Side-chain chemistry at the interface of a minibinder and a haloarchaeal chaperone

A surface that mixes charged and nonpolar groups poses a difficult chemical problem, because a binder must cover the hydrophobic parts without leaving nearby charges stripped of water and unpaired. The site considered here, on a proteasome assembly chaperone family protein from Haloarculaceae, is such a surface, built from both helices and loops. All structures and outcomes below are computational predictions, and none is a measurement.

The target sequence is: MSSDNISVVVSDDRPPVDTLVVGVSEYGLAGLTAVDYLADRDSMHEVGHLRTKEPPFITPFENGTPRHHTRLYVDEAASFAVVVGERFVPPAQAGSLATAITTAGRKLDASNMTMLTGAPVAHGPDDHVPFYIATPAYQDSYLDDTDIRPMGNGFLDGLSAELVARGIDESFPTGVFTTPTHPQTPDVAAAIRLLTALKEVHAIQIDTGPLEAFAANIEAHYQALAERMEAGDSDYLPDDRMYM

The starting design, a helical minibinder of 73 residues, is: MEKKLALRIAKELRQDAIDTEGDEFKELADSFGLIIESGENNDVSEDELQDVVQLFERQLLKVHFKKFLEENQ

Predicted complex (target, then binder):
């Protein structure tokens, strides 16, 4: 029996996890890139998935092998789980997805929920750091001894807004790590900043070295792409800085 | 995102996939081709086109990362 249009499947008979980490498809792909990197750990194994009855209807695949678009993984030794959401979440479905993720967290007996997401907001040179938006319970439990700055005044929308609001209602420790990101191309550097925040706050051992090396490599690819678009473009592009 | 810009992004990412050696990139180039055709034929809304372009952009990033790791082992 699904609640609304998203069903949750989680395998039985597992020890509790301390932290449920959430990343979904969104602008700049920062959160998704971060959780996907976590899910590739040798100590991770898939324990569940979410399914939707509303578009977009996707089944991703790699080398002919399909997978569910939204998957749950657990690292039992490190005591955390991740939601890897490859499906883009329409704003109208954020509530149903938040319900499904909350249900998954309850089935995993999680002590907190931590969402990783990019923020298409201010791009000042000194703003390329992680920020938090978190319920008082999350702050009291996890953030007293960190150098991660609170996000200033503003609002969340979408999935992160729904998860935090539920955390407020239920007095359940819920936090969002966010960082400014570029919405038009993948932002691997932003994903690294989110992983660094997660590592500091929850003491999860994460080797970001391979991802850092890749970030430098893919930056060269996207720089070359931007130059090609400029060379072939008319003056009708809205803003050349979109690609620089 | 306007449909015109989303199609422009999809076309550039398709070309990146065509220009990159590997069977997985060829498969992604074909996938981007289908997305572009659907958008040009007005078979999807602007929001649906943006969503699908982002889904395949993520796959392209993942295949680039996989190739990078293989080449640097």
């Amino acid at each position: 029996m699904s609640s609304d249009n998203i069903s949750v499947v989680v395998s039985d008979d597992r020890p509790p996890v301390d932290t449920l980490v959430v990343g979904v498809s969104e602008y700049g792909l920062a959160g998704l890139t971060a959780v996907d990197y976590l899910a590739d750990r040798d100590s991770m194994h898939e324990v569940g998935h979410l399914r939707t009855k509303e578009p977009p209807f996707i089944t991703p695949f790699e080398n002919g092998t399909p997978r569910h678009h939204t998957r749950l993984y657990v690292d039992e030794a490190a005591s955390f789980a991740v939601v890897v959401g490859e499906r883009f979440v329409p704003p109208a479905q954020a509530g149903s997805l938040a319900t499904a993720i909350t249900t998954a967290g309850r089935k995993l007996d999680a002590s907190n929920m931590t969402m990783l997401t990019g923020a298409p907001v201010a791009h000042g040179p000194d703003d390329h750091v992680p920020f938090y938006i978190a319920t008082p319970a999350y702050q009291d439990s996890y953030l007293d001894d960190t150098d991660i700055r609170p996000m200033g005044n503003g609002f969340l929308d979408g999935l992160s807004a729904e998860l935090v609001a539920r955390g407020i209602d239920e007095s359940f420790p819920t936090g969002v790590f966010t960082t400014p990101t570029h919405p038009q191309t993948p932002d691997v550097a932003a994903a690294i900043r989110l992983l660094t925040a997660l590592k500091e706050v929850h003491a999860i051992q994460i080797d970001t070295g391979p991802l850092e090396a890749f970030a430098a490599n893919i930056e060269a690819h996207y720089q070359a792409l931007a130059e090609r678009m400029e060379a072939g473009d008319s003056d009708y592009l809205p803003d050349d800085r979109m690609y620089m | 995102m306007e449909k015109k810009l989303a199609l422009r992004i999809a076309k550039e990412l398709r070309q990146d996939a065509i220009d990159t050696e590997g069977d997985e990139f060829k498969e992604l180039a074909d996938s981007f081709g289908l997305i572009i055709e659907s958008g040009e034929n007005n078979d999807v809304s602007e929001d649906e086109l943006q969503d699908v372009v982002q889904l395949f952009e993520r796959q392209l990033l993942k295949v680039h990362f996989k190739k990078f790791l293989e080449e640097n082992q």

Each step mutates the binder and is compared with the parent, meaning the best design up to that point.

The first step puts phenylalanine in place of Arg58, in helix 3. The arginine lies against target Leu29 and Leu32 and forms salt bridges with Asp36 and Glu86, close to the target's own Arg67 and Arg71. The mutation is computed to be strongly favorable, and the variant becomes the parent. Phe58 rests on the same leucines and acidic residues. Covering the leucines with a neutral ring, and escaping the nearby positive charges, probably outweighs the loss of the salt bridges.

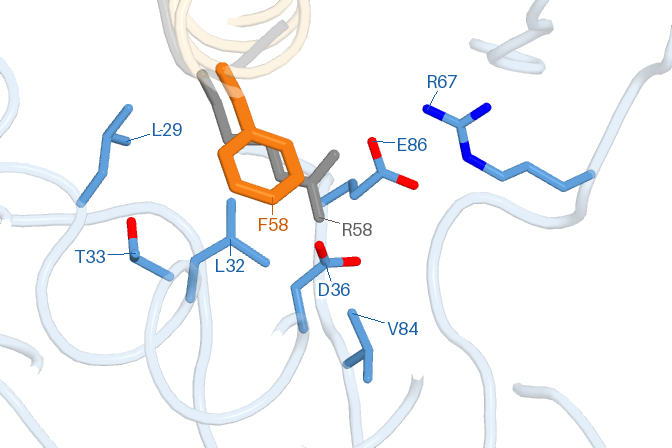
Phenylalanine (orange) in place of Arg58 (gray), with target residues in blue, including Leu29, Leu32, Asp36, Arg67 and Glu86. Only one of the repeated predictions is pictured each time, with dashes for its possible hydrogen bonds; the text goes by what most predictions agree on, which may be fewer bonds.

Serine is next tried in place of Leu34, a helix 2 residue with no persistent target contact. The change is computed to be neutral, and the parent is retained. The serine also stays clear of the target, which may explain the indifference.

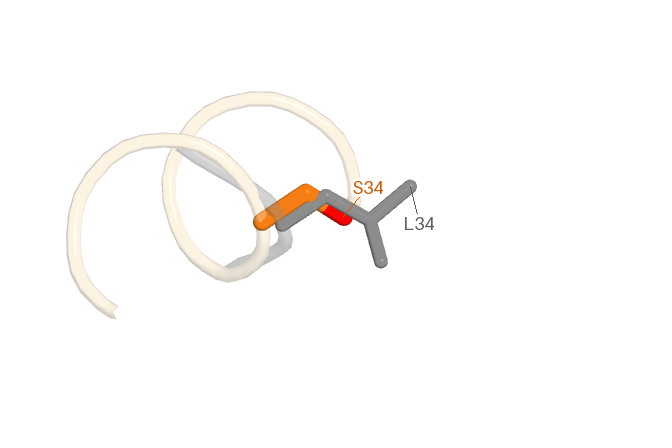
Serine in place of Leu34, with no target residue near enough to draw.

In helix 3, Leu61 sits among target Pro186, Val188, Phe214 and Tyr222. Phenylalanine in its place is computed to be unfavorable. The ring reaches Thr33 but loses Tyr222, and the binder shifts, giving up contacts with target Phe88 and Pro60. The space appears to suit leucine better than a bulkier, more rigid side chain.

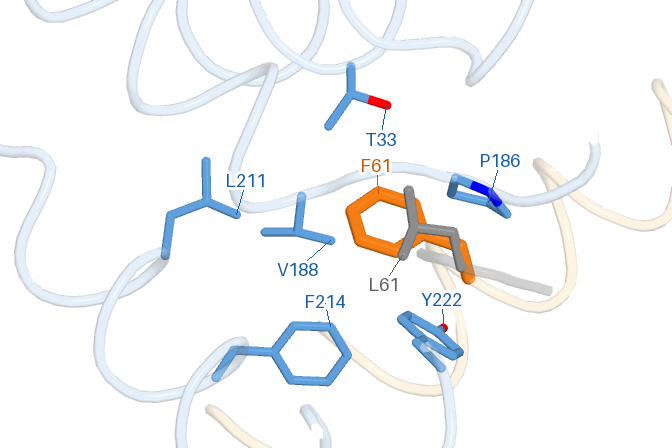
Phenylalanine in place of Leu61, among target Thr33, Pro186, Val188, Phe214 and Tyr222.

The following step places tyrosine at Asp16, in helix 1, where the aspartate hydrogen-bonds to target His221. The computed effect is unfavorable. Tyrosine lies against His221 and Tyr222 without that bond, suggesting that added aromatic contact does not repay the lost polar interaction.

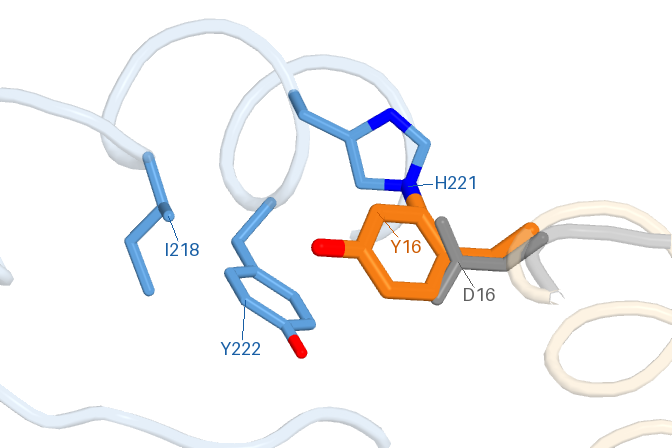
Tyrosine in place of Asp16, beside target Ile218, His221 and Tyr222.

Two helix 3 mutations then come together, asparagine in place of Gln54 and leucine in place of His64. The glutamine hydrogen-bonds to target Ser25, and the histidine touches target Phe214 and Ile218. The pair is computed to be unfavorable. Asn54 preserves the bond, whereas Leu64 reaches only Phe214, although this step alone cannot assign the cost to either.

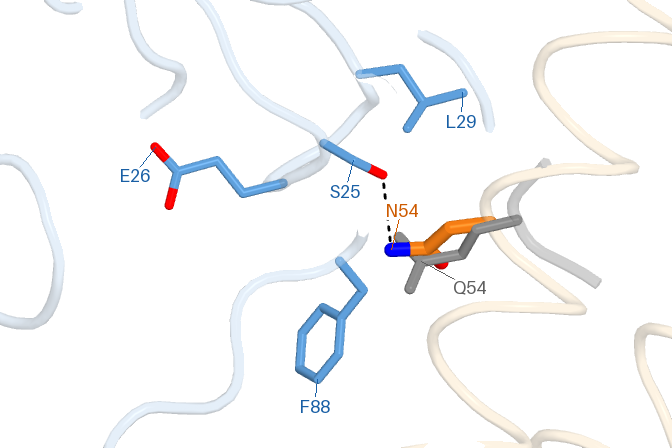
Asparagine in place of Gln54, near target Ser25, Glu26, Leu29 and Phe88.

Leucine in place of His64 is then tested alone, removing the ring that spans target Phe214 and Ile218. This too is computed to be unfavorable, so the leucine is enough to impose a penalty. Contact with Ile218 again disappears and is a plausible cause.

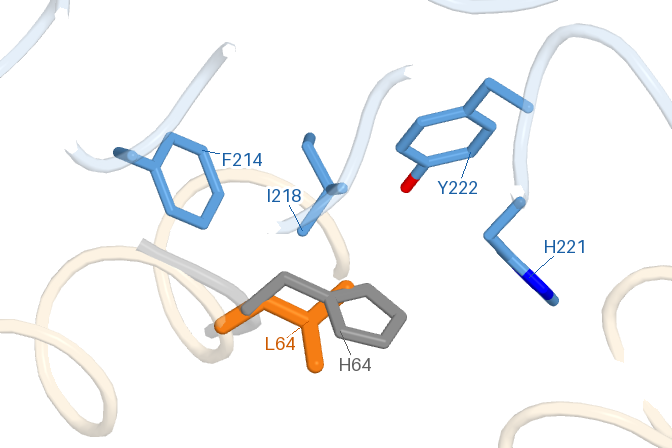
Leucine in place of His64, facing target Phe214, Ile218, His221 and Tyr222.

In helix 1, Arg8 touches target Gly232 and pairs with Asp233. With lysine in its place, the computed result is essentially unchanged, and arginine stays. The lysine loses the salt bridge but still meets Gly232 and hydrogen-bonds to the backbone of target Met229, apparently an even exchange.

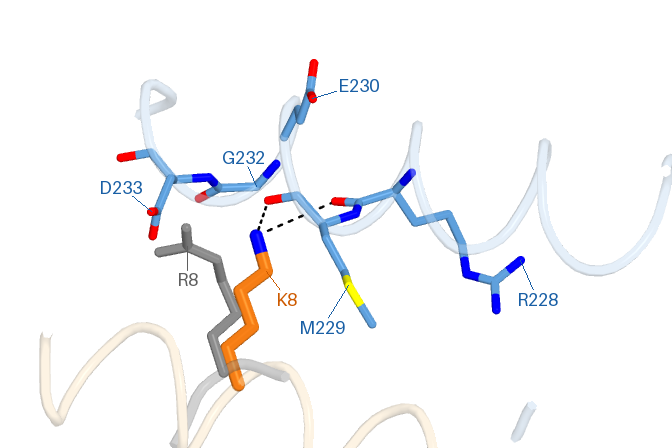
Lysine in place of Arg8, near target Arg228, Met229, Gly232 and Asp233.

The next step combines arginine in place of Phe58 with serine in place of His64. In the parent, the phenylalanine covers target Leu29, Leu32, Asp36 and Glu86, and the histidine meets Phe214 and Ile218. The combination is computed to be strongly unfavorable. Arg58 regains its salt bridges along with its positively charged neighbors, and Ser64 falls short of Ile218. Both changes may contribute, in keeping with the earlier steps.

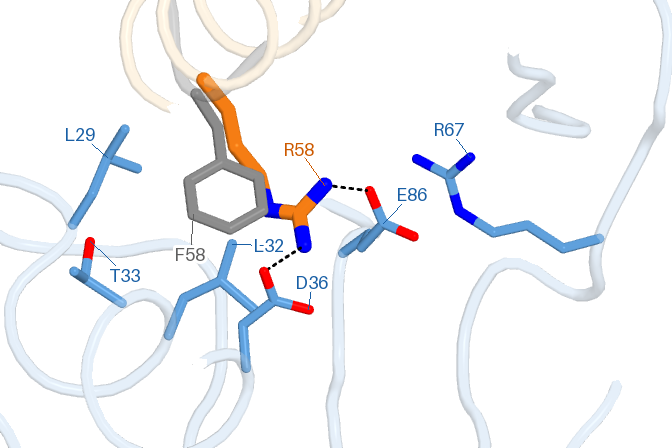
Arginine in place of Phe58, with target Leu29, Leu32, Asp36, Arg67 and Glu86.

Leucine in place of Phe58 presents an aliphatic side chain to the same patch of target leucines and acids. The outcome is computed to be unfavorable. Leu58 touches only Leu32, so hydrophobic character alone seems insufficient, and the breadth of the ring probably matters.

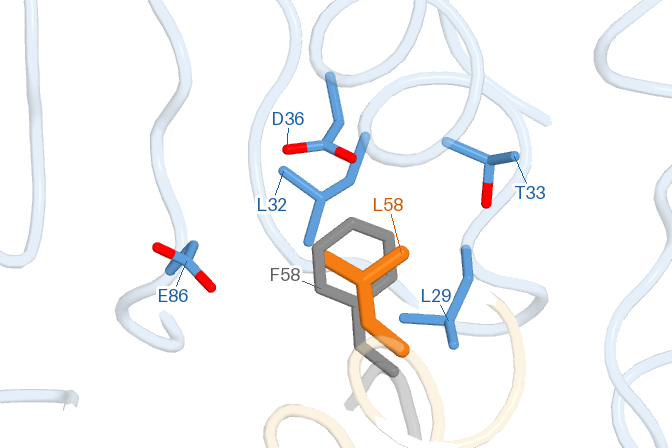
Leucine in place of Phe58, with target Leu29, Leu32, Thr33, Asp36 and Glu86.

Another helix 3 step puts isoleucine in place of Glu57, which touches target Leu29 and Pro186, and leucine in place of Phe65, which nestles among target Tyr37, Pro210, Leu211 and Phe214. Together they are computed to be strongly unfavorable. Ile57 keeps the glutamate's partners, but Leu65 loses Tyr37 and Pro210, and binder Phe58 parts from Leu29. The smaller side chain at position 65 is a likely contributor, though its effect is not isolated.

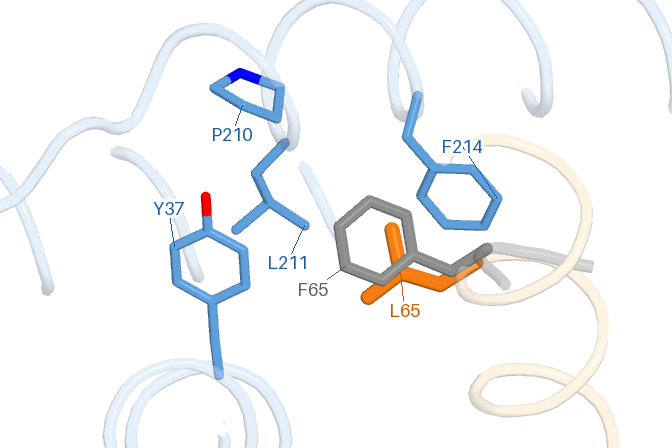
Leucine in place of Phe65, among target Tyr37, Pro210, Leu211 and Phe214.

Valine in place of Gly39 is then paired with histidine in place of Glu57. The glycine, in helix 2, has no lasting target contact, while the glutamate lies on target Leu29 and Pro186. This pair is computed to be favorable, and both mutations pass into the parent. Val39 stays off the target and His57 touches Pro186. Elsewhere, binder Asp16 gains a salt bridge to target Arg228, Gln50 a hydrogen bond to target Tyr27, and Gln54 a contact with target Phe88, while some other contacts lapse. Valine might stiffen its helix, or removing the glutamate might help the binder settle, but neither can be credited separately.

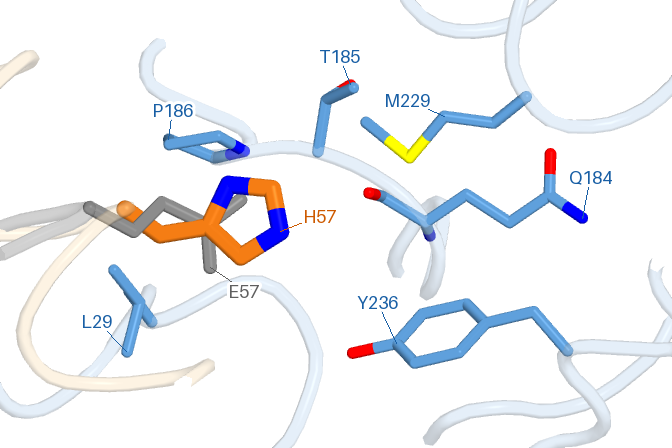
Histidine in place of Glu57, near target Leu29, Gln184, Thr185 and Pro186.

In this parent, Gln50 of helix 3 hydrogen-bonds to target Tyr27 and lies against both it and Phe88. Phenylalanine in its place is computed to be unfavorable. The ring meets target Gln184 instead, and the binder moves, losing contacts with target Pro56 and the salt bridge to Arg228. A slender polar side chain may be easier to accommodate here.

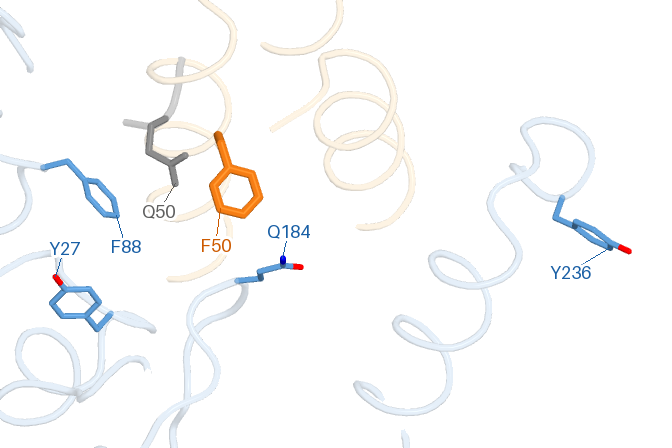
Phenylalanine in place of Gln50, with target Tyr27, Phe88, Gln184 and Tyr236.

Glutamate is next introduced in place of Leu5, a helix 1 residue that only grazes target Tyr236. The mutation is computed to be favorable and is carried forward. Glu5 has no stable partner on the target, so its own contacts do not explain the gain. Elsewhere, binder Leu13 now meets target Met229 and binder Asp47 meets target Phe88 and Pro90, while Gln50 releases target Tyr27.

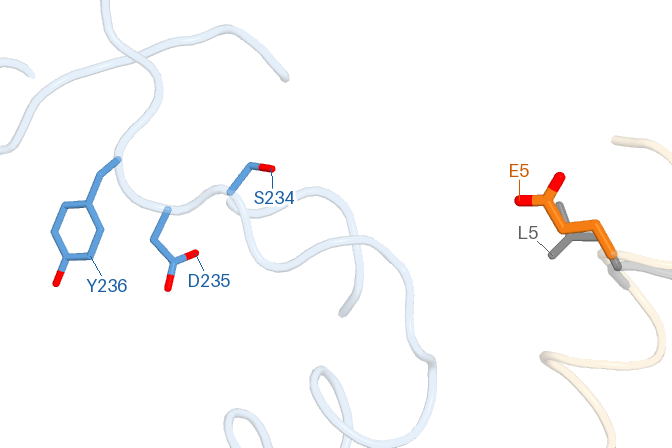
Glutamate in place of Leu5, near target Ser234, Asp235 and Tyr236.

Leucine in place of Glu12 is then combined with asparagine in place of His64. The glutamate, in helix 1, forms a salt bridge with target Arg228 and touches Met229, and the histidine still spans target Phe214 and Ile218. The step is computed to be neutral, leaving the parent as it is. Both new side chains keep those neighbors, although the salt bridge is gone. That bridge may be dispensable, unless the mutations offset each other.

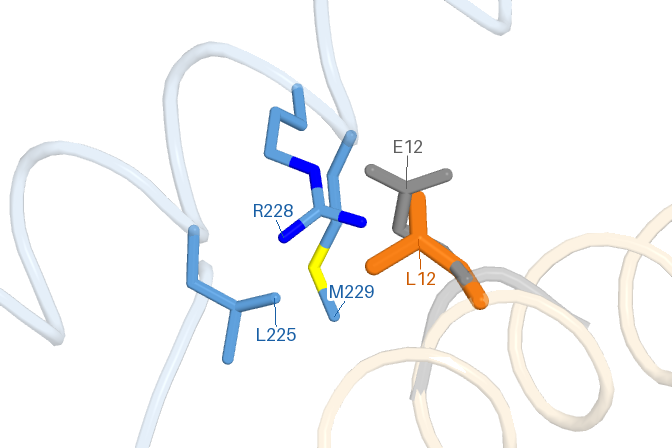
Leucine in place of Glu12, beside target Leu225, Arg228 and Met229.

Phenylalanine in place of His64 changes the ring that rests on target Phe214 and Ile218. No appreciable difference is computed, and histidine is retained. Phe64 keeps both contacts and adds target His221. Across the variants at this position, reaching Ile218 seems to matter more than hydrophobicity, since those with asparagine or phenylalanine keep it and hold level, while those with leucine or serine lose it and decline.

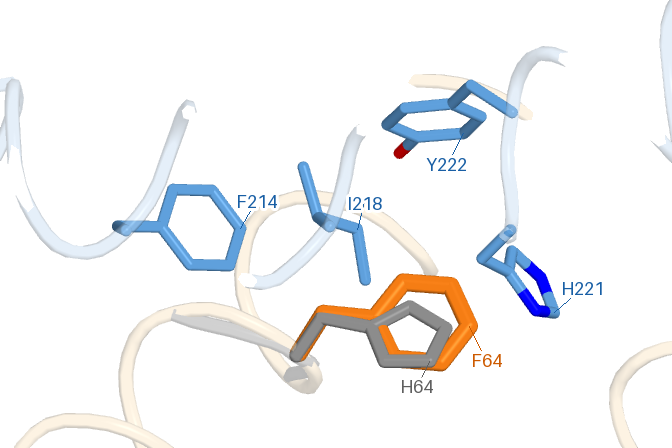
Phenylalanine in place of His64, facing target Phe214, Ile218, His221 and Tyr222.

Proline is then put in place of Phe65, which in this parent contacts target Tyr37, Leu211 and Phe214. The computed effect is strongly unfavorable. Pro65 touches only Phe214, and binder Phe68 loses target Ala213 and Phe214. Besides removing the aromatic ring, proline lacks the backbone amide hydrogen that a helix uses, so it probably distorts this end of helix 3.

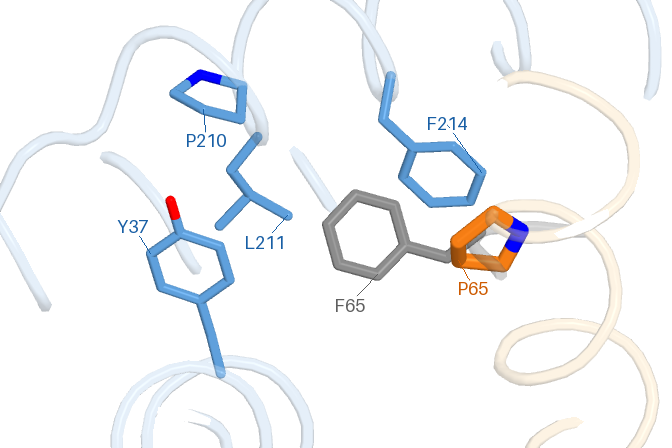
Proline in place of Phe65, among target Tyr37, Pro210, Leu211 and Phe214.

The best design of the series carries Glu5, Val39, His57 and Phe58, and is predicted to bind far better than the start, with a confidently modelled interface. Its sequence is: MEKKEALRIAKELRQDAIDTEGDEFKELADSFGLIIESVENNDVSEDELQDVVQLFHFQLLKVHFKKFLEENQ

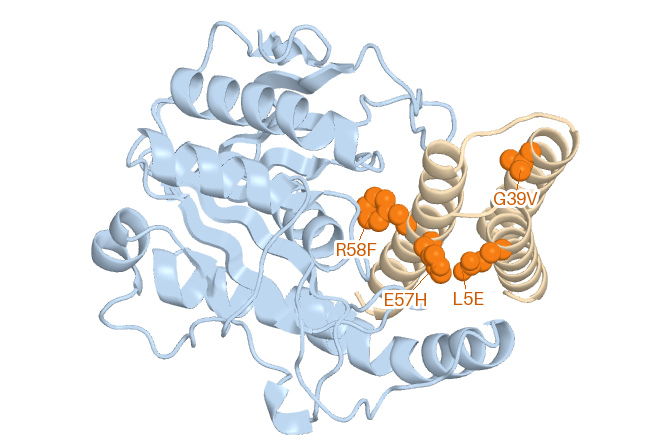
The whole final complex, with the target pale blue, the binder pale orange and the side chains that differ from the start as orange spheres.

For this target, the predictions favor an interface carried by helix 3, with nonpolar side chains matched in size to their surroundings. They prefer phenylalanine at position 58, over target Leu29 and Leu32, and leucine at 61, against target Pro186 and Phe214. They also support phenylalanine at 65, beside target Tyr37 and Leu211, and a residue at 64 that reaches both Phe214 and Ile218. Around this core they favor polar residues, with aspartate at 16 facing target His221 and Arg228 and glutamine at 50 beside target Phe88, while position 8 accepts arginine or lysine. Glu5 and the combination of Val39 with His57 are also favored, for less certain reasons. The predictions argue against arginine or leucine at 58, aromatic bulk at 16, 50 or 61, a side chain at 64 that misses Ile218, and proline at 65.